The target was the ACB domain of human acyl-CoA-binding domain-containing protein 4.

Target sequence: CQKQFQAAVSVIQNLPKNGSYRPSYEEMLRFYSYYKQATMGPCLVPRPGFWDPIGRYKWDAWNSLGKMSREEAMSAYITEMKLVAQKVID

Starting antibody Fv, numbered sequentially along each chain: VH: QVQLVQSGAEVKKPGASVKVSCKASGYTFIEYVINWMRQAPGQGLEWMGWIMPIVGLTTYADKFQGRVTFTLDTSISTAYMELSRLRSDDTAVYYCARSDADFPIYFDYWGQGTLVTVSS VL: DVVMTQSPLSLPVTLGQPASISCRSSQSLPKVKGFYALHWYLQKPGQSPQLLIYLASYRFSGVPDRFSGSGSGTDFTLKISRVEAEDVGVYYCMQGLSTPATFGQGTKLEIK

This is the structural model for those sequences.
């Protein structure tokens, strides 16, 4: 699982650079949350203050994954990357 | 703590290419987007495009499409901008700047700038 | 492309006095996730730009509270309640909602 996760990260970084596809803000937020859970585990840091609205938004996404295991997060990341990779090829 | 350090000034002749580097530190490189801007002497700022390390995708402003290429070396947290077929009106300071991928663009940290002078 | 128009382009101010800079977009800027993607940068002489205000009204970390931003739709304003010598430079607004991201032409603030 971890080996597949690192491979997926590497594959995405080497995809053909087509200028027509741009992941949505929602898609990018899912990547962020899964990546954080896979690399850092469940969210254990305090929620940012109201003066940092972007930080709150990102924290909420990461924290929403709850107790999802690192292995489950790696699998979710790989699944999402395959969907993005298919959109780039299409 | 977040820092973007760019390569040094360049002097080029018309028709040549230039490649500017932008080395990031103090944050997880893959989590943010690298944007490129330029500023001609005495002029305002112009967005050239972005590259998203997490997915490796690029977007170029139409004005630069076909002449500019963004690349990455994630092993050293470095982004590159290459501009080809240089003209005298490409003389400018070129900046890299960081933005979030999951939200509309704003640039929280900027490189120090790289002066590119194109003269005969 | 969304055109951002600043006024004034030149702003001489006496130390300790307030200053105000207007930024108007050619198109209404709708909110995304409850925020306007309208931002303000300061470029001090000889330096790269630095973020002052983002999302129309949020101060970036380390920015003094004498700076404030407001506005909606097409009209946005940056205010400095009491200008200090370190505030000299060129102020830019920028919309980050639509690509290409576009900047205003800049407002040069100087001490008279």
């Amino acid at each position: 699982c971890q080996k597949q996760f690192q491979a997926a990260v590497s594959v995405i970084q080497n995809l053909p650079k087509n200028g027509s596809y741009r992941p949505s803000y929602e898609e990018m937020l899912r990547f962020y949350s899964y990546y954080k859970q896979a690399t850092m585990g469940p969210c254990l840091v305090p929620r940012p203050g109201f003066w940092d609205p972007i930080g709150r938004y990102k924290w909420d996404a990461w924290n929403s994954l709850g107790k999802m295991s690192r292995e489950e997060a790696m699998s979710a990341y790989i699944t999402e990357m395959k969907l993005v990779a298919q959109k780039v090829i299409d | 703590q977040v820092q973007l350090v760019q390569s040094g000034a360049e002097v080029k002749k018309p028709g040549a290419s230039v490649k500017v580097s932008c080395k990031a530190s103090g944050y997880t490189f893959i989590e943010y987007v690298i944007n490129w801007m330029r500023q001609a002497p005495g002029q305002g700022l112009e967005w050239m495009g972005w590259i998203m390390p997490i997915v490796g995708l690029t977007t170029y402003a139409d004005k630069f499409q076909g002449r500019v290429t963004f690349t990455l070396d994630t092993s050293i947290s470095t982004a590159y901008m290459e501009l080809s077929r240089l003209r005298s009106d490409d003389t400018a300071v070129y900046y890299c700047a960081r933005s979030d991928a999951d939200f509309p663009i704003y640039f929280d940290y900027w490189g120090q700038g790289t002066l590119v002078t194109v003269s005969s | 492309d969304v055109v951002m128009t600043q006024s004034p382009l030149s702003l001489p101010v006496t130390l300790g006095q307030p200053a105000s800079i207007s930024c108007r977009s050619s198109q209404s800027l709708p909110k995304v996730k409850g925020f306007y993607a309208l931002h303000w940068y300061l470029q001090k002489p000889g330096q790269s730009p630095q973020l002052l205000i983002y999302l129309a009204s949020y101060r970036f970390s380390g920015v003094p509270d004498r700076f404030s931003g407001s506005g909606s739709g097409t009209d946005f304003t940056l205010k400095i309640s009491r200008v200090e010598a370190e505030d000299v430079g060129v102020y830019y607004c920028m919309q980050g909602l639509s690509t290409p991201a576009t900047f205003g032409q800049g407002t040069k603030l100087e001490i008279k």

All structures and binding effects described here were computed; none were measured.

## Design 1

For binding to the target, light-chain F35W with L97W was predicted to be very harmful. Light-chain Phe35 had rested on target Pro53, while light-chain Leu97 grazed target Tyr25. With two bulky tryptophans the complex could not be modelled reliably, so the cause remained uncertain.

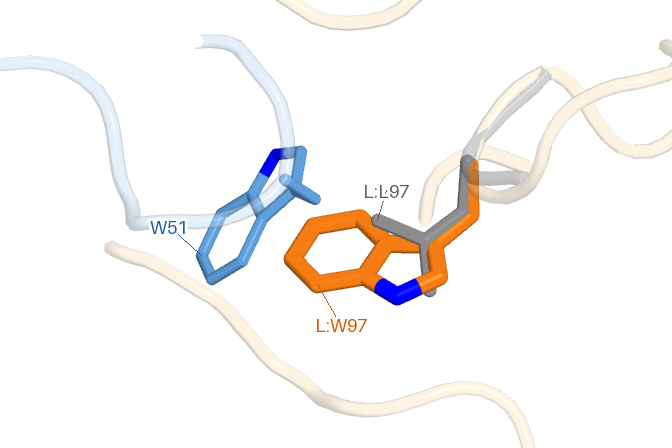
Light-chain L97W near target Trp51, with the old binder overlaid on the new pose, the old side chain gray, the new one orange and the target blue. Each close-up shows one of several predicted models, with close polar atoms joined by dashes; the text goes by what most predictions agree on, which may be fewer bonds.

## Design 2

Binding was modelled for heavy-chain D100E with D102G, which helped. The longer Glu100 kept the salt bridge to target Lys58 and also reached target Ile54. Heavy-chain Asp102 had lain against target Met28, Leu29 and Lys58, whereas glycine made only glancing contacts. Removing a carboxylate from beside two hydrophobic side chains may have contributed. This design became the running best.

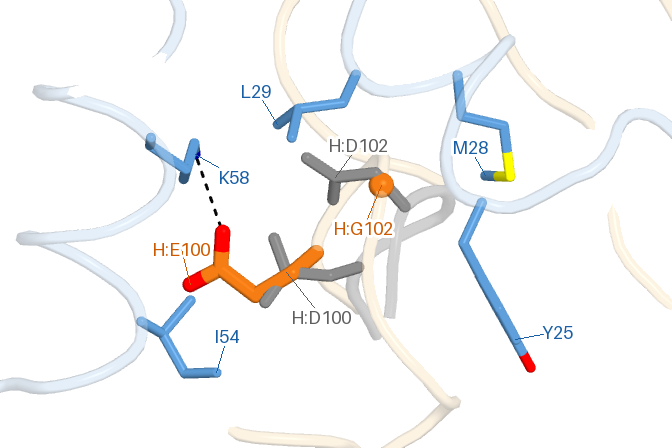
Heavy-chain D100E and D102G with target Tyr25, Met28, Leu29, Ile54 and Lys58.

## Design 3

With light-chain F35N and A37L, predicted binding went down sharply. Light-chain Phe35 had contacted target Pro53 and Tyr57, while light-chain Ala37 had no consistent partner. No dependable pose emerged to explain the loss, and the pair was dropped.

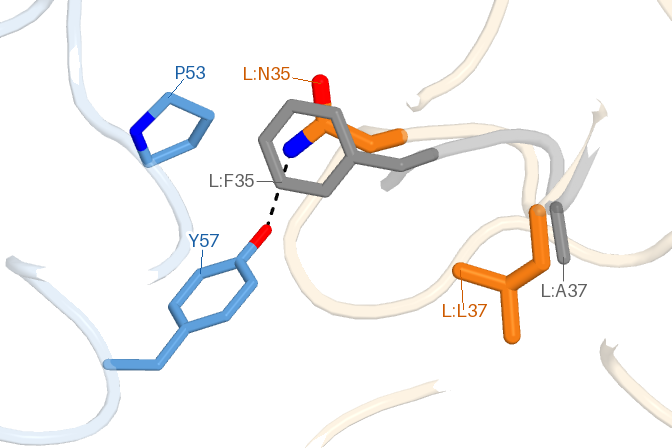
Light-chain F35N and A37L with target Pro53 and Tyr57.

## Design 4

Light-chain F35N with P100L was predicted to be highly beneficial. Asn35 gave up the aromatic packing and only brushed target Pro53, but Leu100 lay against target Arg22, where proline had made no steady contact. Heavy-chain Ile105 gained packing and a backbone hydrogen bond with target Tyr25, and light-chain Thr99 bonded to the backbone of target Pro23. Replacing proline may have let CDR-L3 settle against this target loop. Both mutations entered the running best.

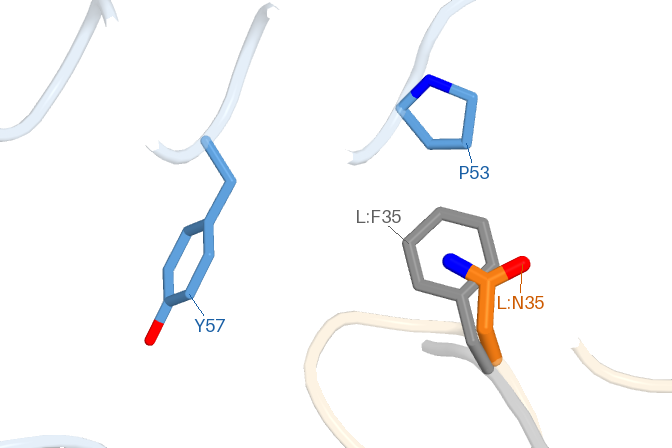
Light-chain F35N with target Pro53 and Tyr57.

## Design 5

Binding was computed for heavy-chain V55F with light-chain K33M, which hurt it badly. Val55 had fitted against target Phe31 and Tyr77; phenylalanine kept the first and reached target Ile12, Pro23 and Val84. Met33 retained target Tyr57 and added Tyr25. However, the pose shifted and heavy-chain Glu31 lost its salt bridge to target Lys36, perhaps because the new ring needed more room.

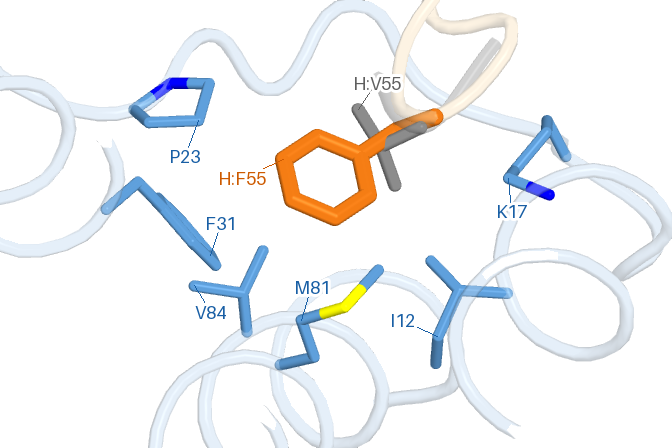
Heavy-chain V55F among target Ile12, Pro23, Phe31 and Val84, with the old binder overlaid on the new pose.

## Design 6

When heavy-chain I54L and V55I were made in Design 4, predicted binding went down. Leu54 exchanged target Tyr32 for packing with Phe5 and Tyr77, and Ile55 exchanged target Tyr77 for Met81. Light-chain Thr99 lost its bond to target Pro23. Both replacements were still aliphatic, suggesting that shape mattered on this aromatic surface.

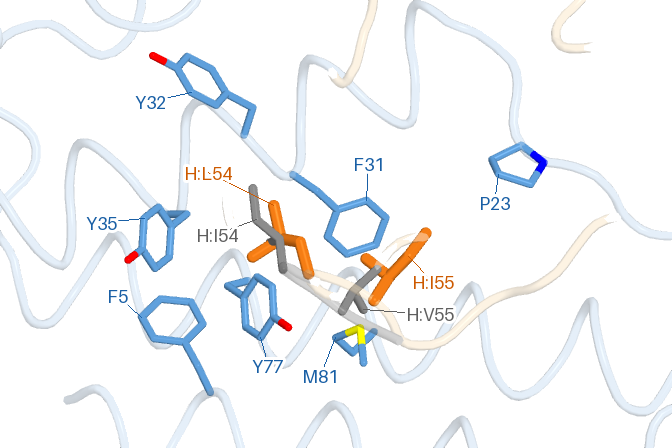
Heavy-chain I54L and V55I with target Phe5, Phe31, Tyr32, Tyr77 and Met81.

## Design 7

For predicted binding, heavy-chain Y106T with light-chain A37L was essentially inconsequential. Threonine lost most of the tyrosine's contact with target Ile54, while leucine reached target Tyr25, which alanine had not. The two effects may have cancelled. Design 4 remained the running best.

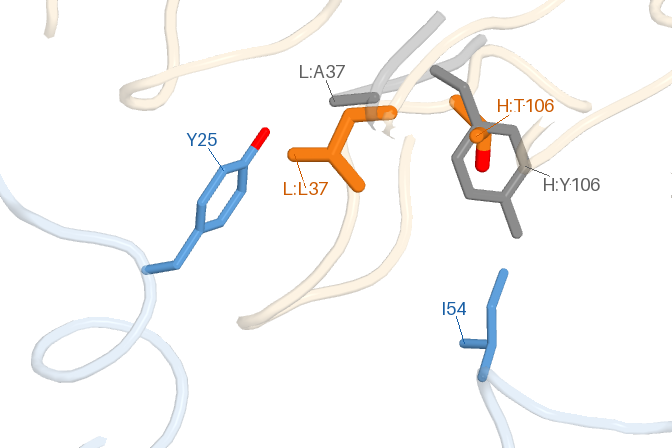
Heavy-chain Y106T and light-chain A37L with target Tyr25 and Ile54.

## Design 8

Binding was modelled for heavy-chain M52Y with light-chain L100P, which hurt it greatly. Tyr52 preserved methionine's contact with target Met28 and added a hydrogen bond to its backbone. The restored proline, however, lost target Arg22, and heavy-chain Ile54 left target Phe31. This was consistent with a useful role for light-chain Leu100, without isolating it.

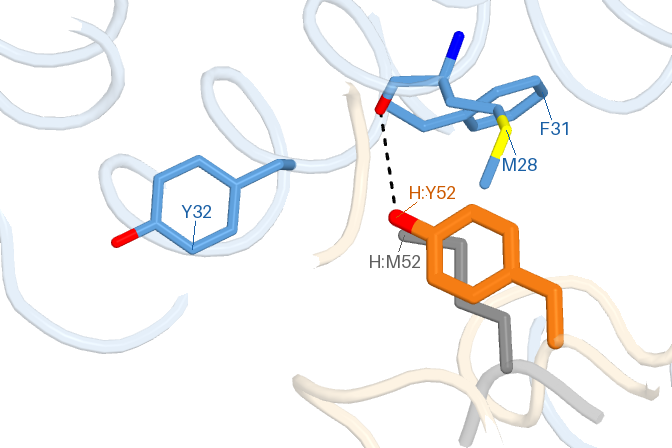
Heavy-chain M52Y with target Met28, Phe31 and Tyr32.

## Design 9

With heavy-chain I105V and light-chain K33R, predicted binding fell steeply. Ile105 had held target Tyr25 through packing and a backbone hydrogen bond; valine, one carbon smaller, kept neither. Arg33 stayed on target Tyr57 and reached Tyr25, but the pose shifted, and the added contacts apparently did not compensate.

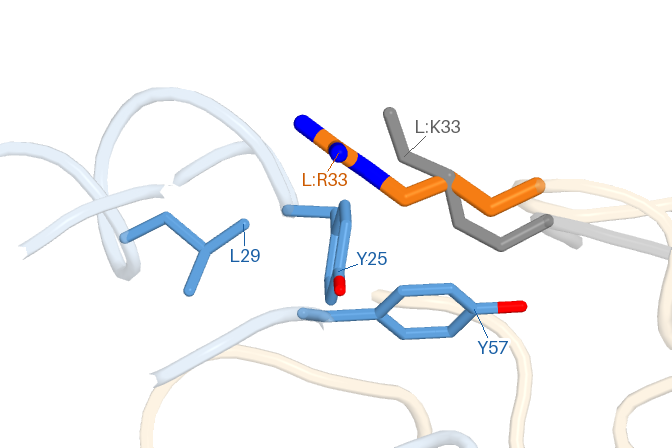
Light-chain K33R with target Tyr25, Leu29 and Tyr57.

## Design 10

Heavy-chain V55I with light-chain G96N was predicted to be very harmful. Ile55 added target Met81 to valine's contacts, and Asn96 supplemented glycine's backbone hydrogen bond to target Tyr25 with another bond. Yet heavy-chain Ile54 lost target Phe31, and heavy-chain Ile105 lost its bond to target Tyr25. The larger side chains may have displaced their neighbours.

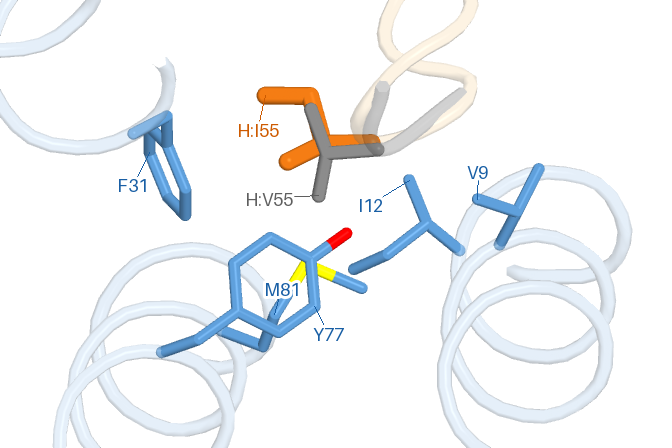
Heavy-chain V55I with target Phe31, Tyr77 and Met81.

## Design 11

Binding was computed for heavy-chain P53I with light-chain G96N, which hurt it. Ile53, like proline, only skimmed target Val9. Asn96 again added a hydrogen bond to target Tyr25, while heavy-chain Ile105 stopped packing against that residue, suggesting competition for it. Design 4 was retained.

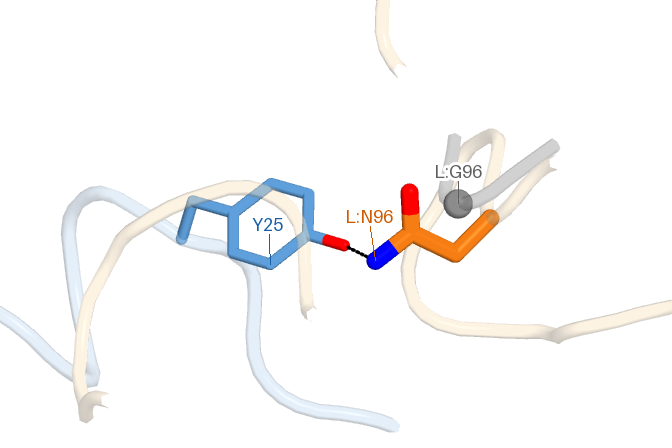
Light-chain G96N with target Tyr25.

## Design 12

When light-chain G96T and S98N were made, predicted binding went up. Thr96 kept the backbone hydrogen bond to target Tyr25, and Asn98, like serine, scarcely met that residue. Elsewhere, heavy-chain Leu57 gained target Phe31. The contacts at the mutated sites did not explain the improvement. This design became the running best.

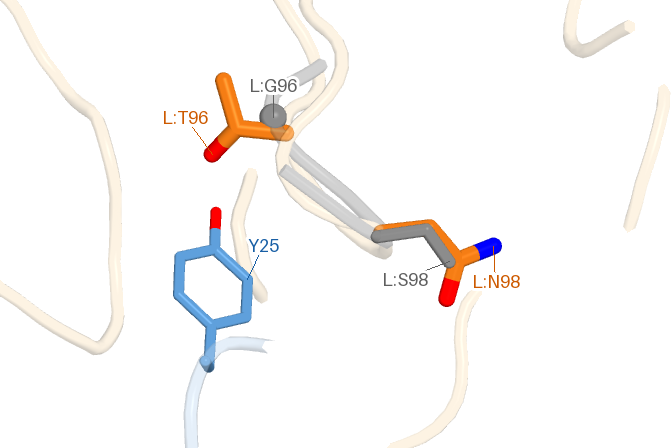
Light-chain G96T and S98N with target Tyr25.

## Design 13

For modelled binding, heavy-chain A101F with light-chain K33N was severely harmful. Phe101 contacted target Tyr32 as alanine had, and Asn33 replaced lysine's backbone hydrogen bond to target Tyr57 with a side-chain bond. Heavy-chain Ile54, Val55 and Leu57 lost target Tyr32, Tyr77 and Phe31, respectively. The added ring may have pushed CDR-H2 away from these aromatic partners.

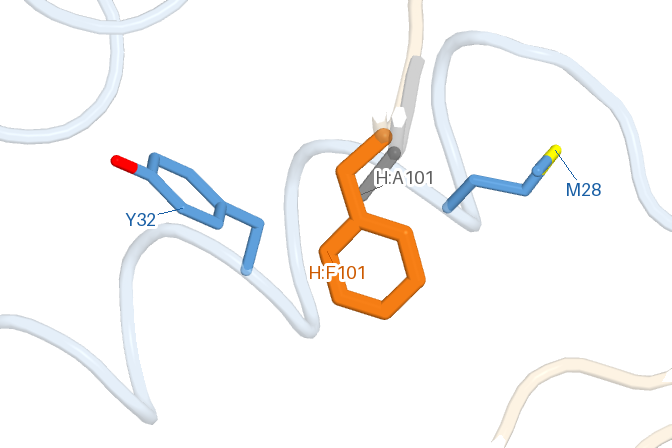
Heavy-chain A101F with target Met28 and Tyr32.

## Design 14

Binding was modelled for heavy-chain I105Y with light-chain L100Q, which hurt it. Tyr105 covered target Tyr25 and Met28 but lacked isoleucine's backbone hydrogen bond. Gln100 kept leucine's contact with target Arg22 and added a hydrogen bond. Because polar groups must shed water to pair, that bond may have offered little in return.

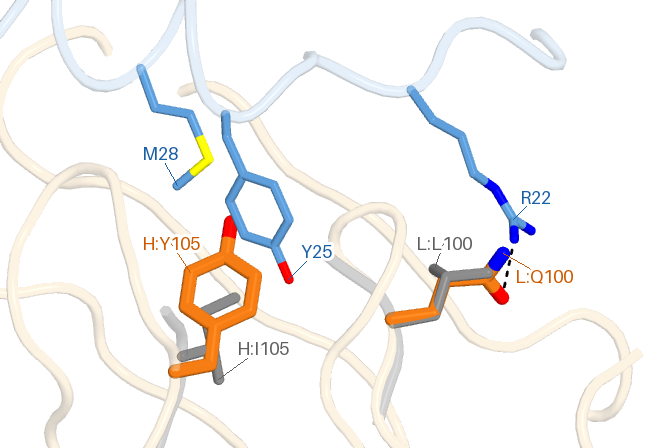
Heavy-chain I105Y and light-chain L100Q with target Arg22, Tyr25 and Met28.

## Design 15

With heavy-chain I30L and light-chain T99W, predicted binding dropped sharply. Leu30 stayed on target Tyr35. Trp99 retained threonine's contacts and spread onto target Pro23 and Met28, but heavy-chain Ile54 lost target Phe31 and Tyr32, and heavy-chain Val55 lost target Tyr77. Added bulk again seemed to come at the expense of CDR-H2 packing.

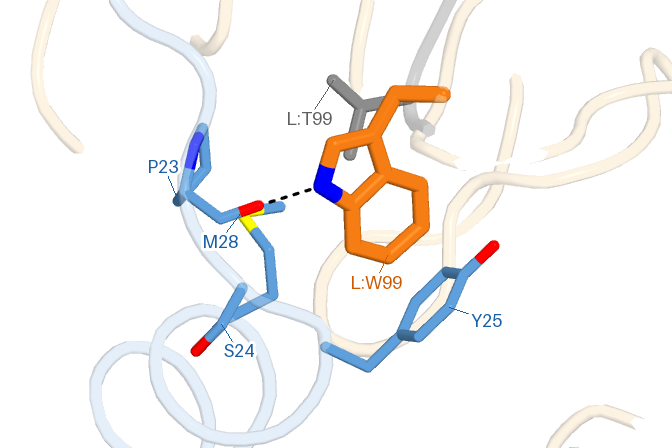
Light-chain T99W with target Pro23, Ser24, Tyr25 and Met28.

## Design 16

Heavy-chain I105V with light-chain T96N was predicted to be harmful. Asn96 preserved threonine's backbone hydrogen bond to target Tyr25. Val105 contacted target Ile54 and gave up both of isoleucine's interactions with target Tyr25, a plausible cost here as in Design 9. Design 12 remained the running best.

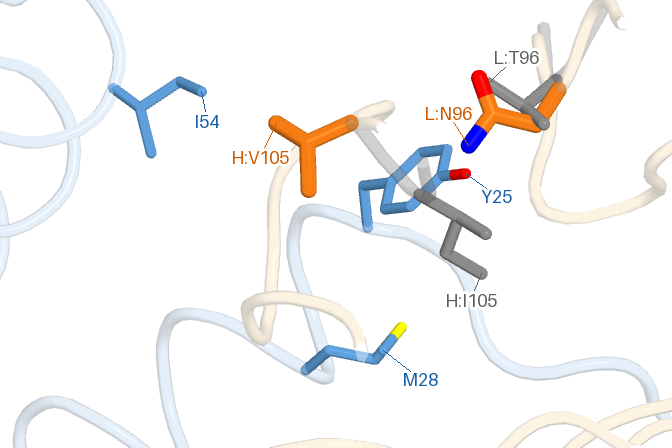
Heavy-chain I105V and light-chain T96N with target Tyr25, Met28 and Ile54.

## Design 17

Binding was computed for heavy-chain G102D with light-chain N98T, which hurt it greatly. Thr98, like asparagine, only grazed target Tyr25. Where glycine had left space, Asp102 met target Leu29 and Lys58, and heavy-chain Ile54 lost target Phe31 and Tyr32. Together with Design 2, this suggested a preference for glycine over aspartate, although neither design changed that position alone.

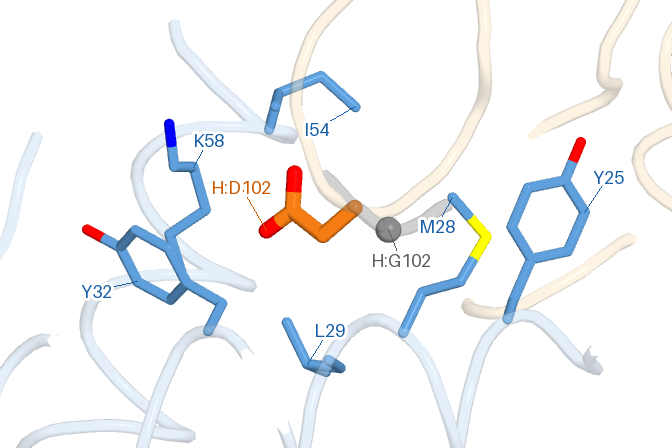
Heavy-chain G102D with target Tyr25, Met28, Leu29 and Lys58.

## What the predictions favored

Design 12 was the overall best, with far better predicted binding than the start. It carried heavy-chain D100E and D102G and light-chain F35N, G96T, S98N and P100L.

Final sequence: VH: QVQLVQSGAEVKKPGASVKVSCKASGYTFIEYVINWMRQAPGQGLEWMGWIMPIVGLTTYADKFQGRVTFTLDTSISTAYMELSRLRSDDTAVYYCARSEAGFPIYFDYWGQGTLVTVSS VL: DVVMTQSPLSLPVTLGQPASISCRSSQSLPKVKGNYALHWYLQKPGQSPQLLIYLASYRFSGVPDRFSGSGSGTDFTLKISRVEAEDVGVYYCMQTLNTLATFGQGTKLEIK

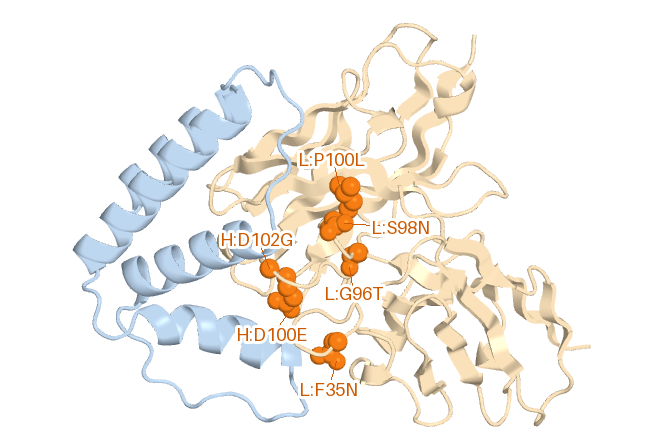
The final complex, with the target pale blue, the binder pale orange and side chains differing from the start as orange spheres.

The predictions favored aliphatic heavy-chain Ile54, Val55 and Leu57 around target Phe31, and acidic heavy-chain Glu31 and Glu100 opposite target Lys36 and Lys58. Small heavy-chain Ala101 and Gly102 suited the helix bearing target Leu29 and Tyr32. The target stretch from Arg22 to Tyr25 was best served by hydrophobic heavy-chain Ile105 and light-chain Leu100, with compact, hydrogen-bonding light-chain Thr96 and Thr99. Polar light-chain Lys33 and Asn35 engaged target Tyr57.

Since mutations came in pairs, these individual preferences remained inferences. The predictions disfavored designs with aromatic residues at heavy-chain 52, 55, 101 or 105 or light-chain 99, and those with even modest changes such as heavy-chain V55I or I105V or asparagine at light-chain 96. Extra local contacts generally did not pay when they came with disrupted CDR-H2 packing or a lost hold of heavy-chain Ile105 on target Tyr25.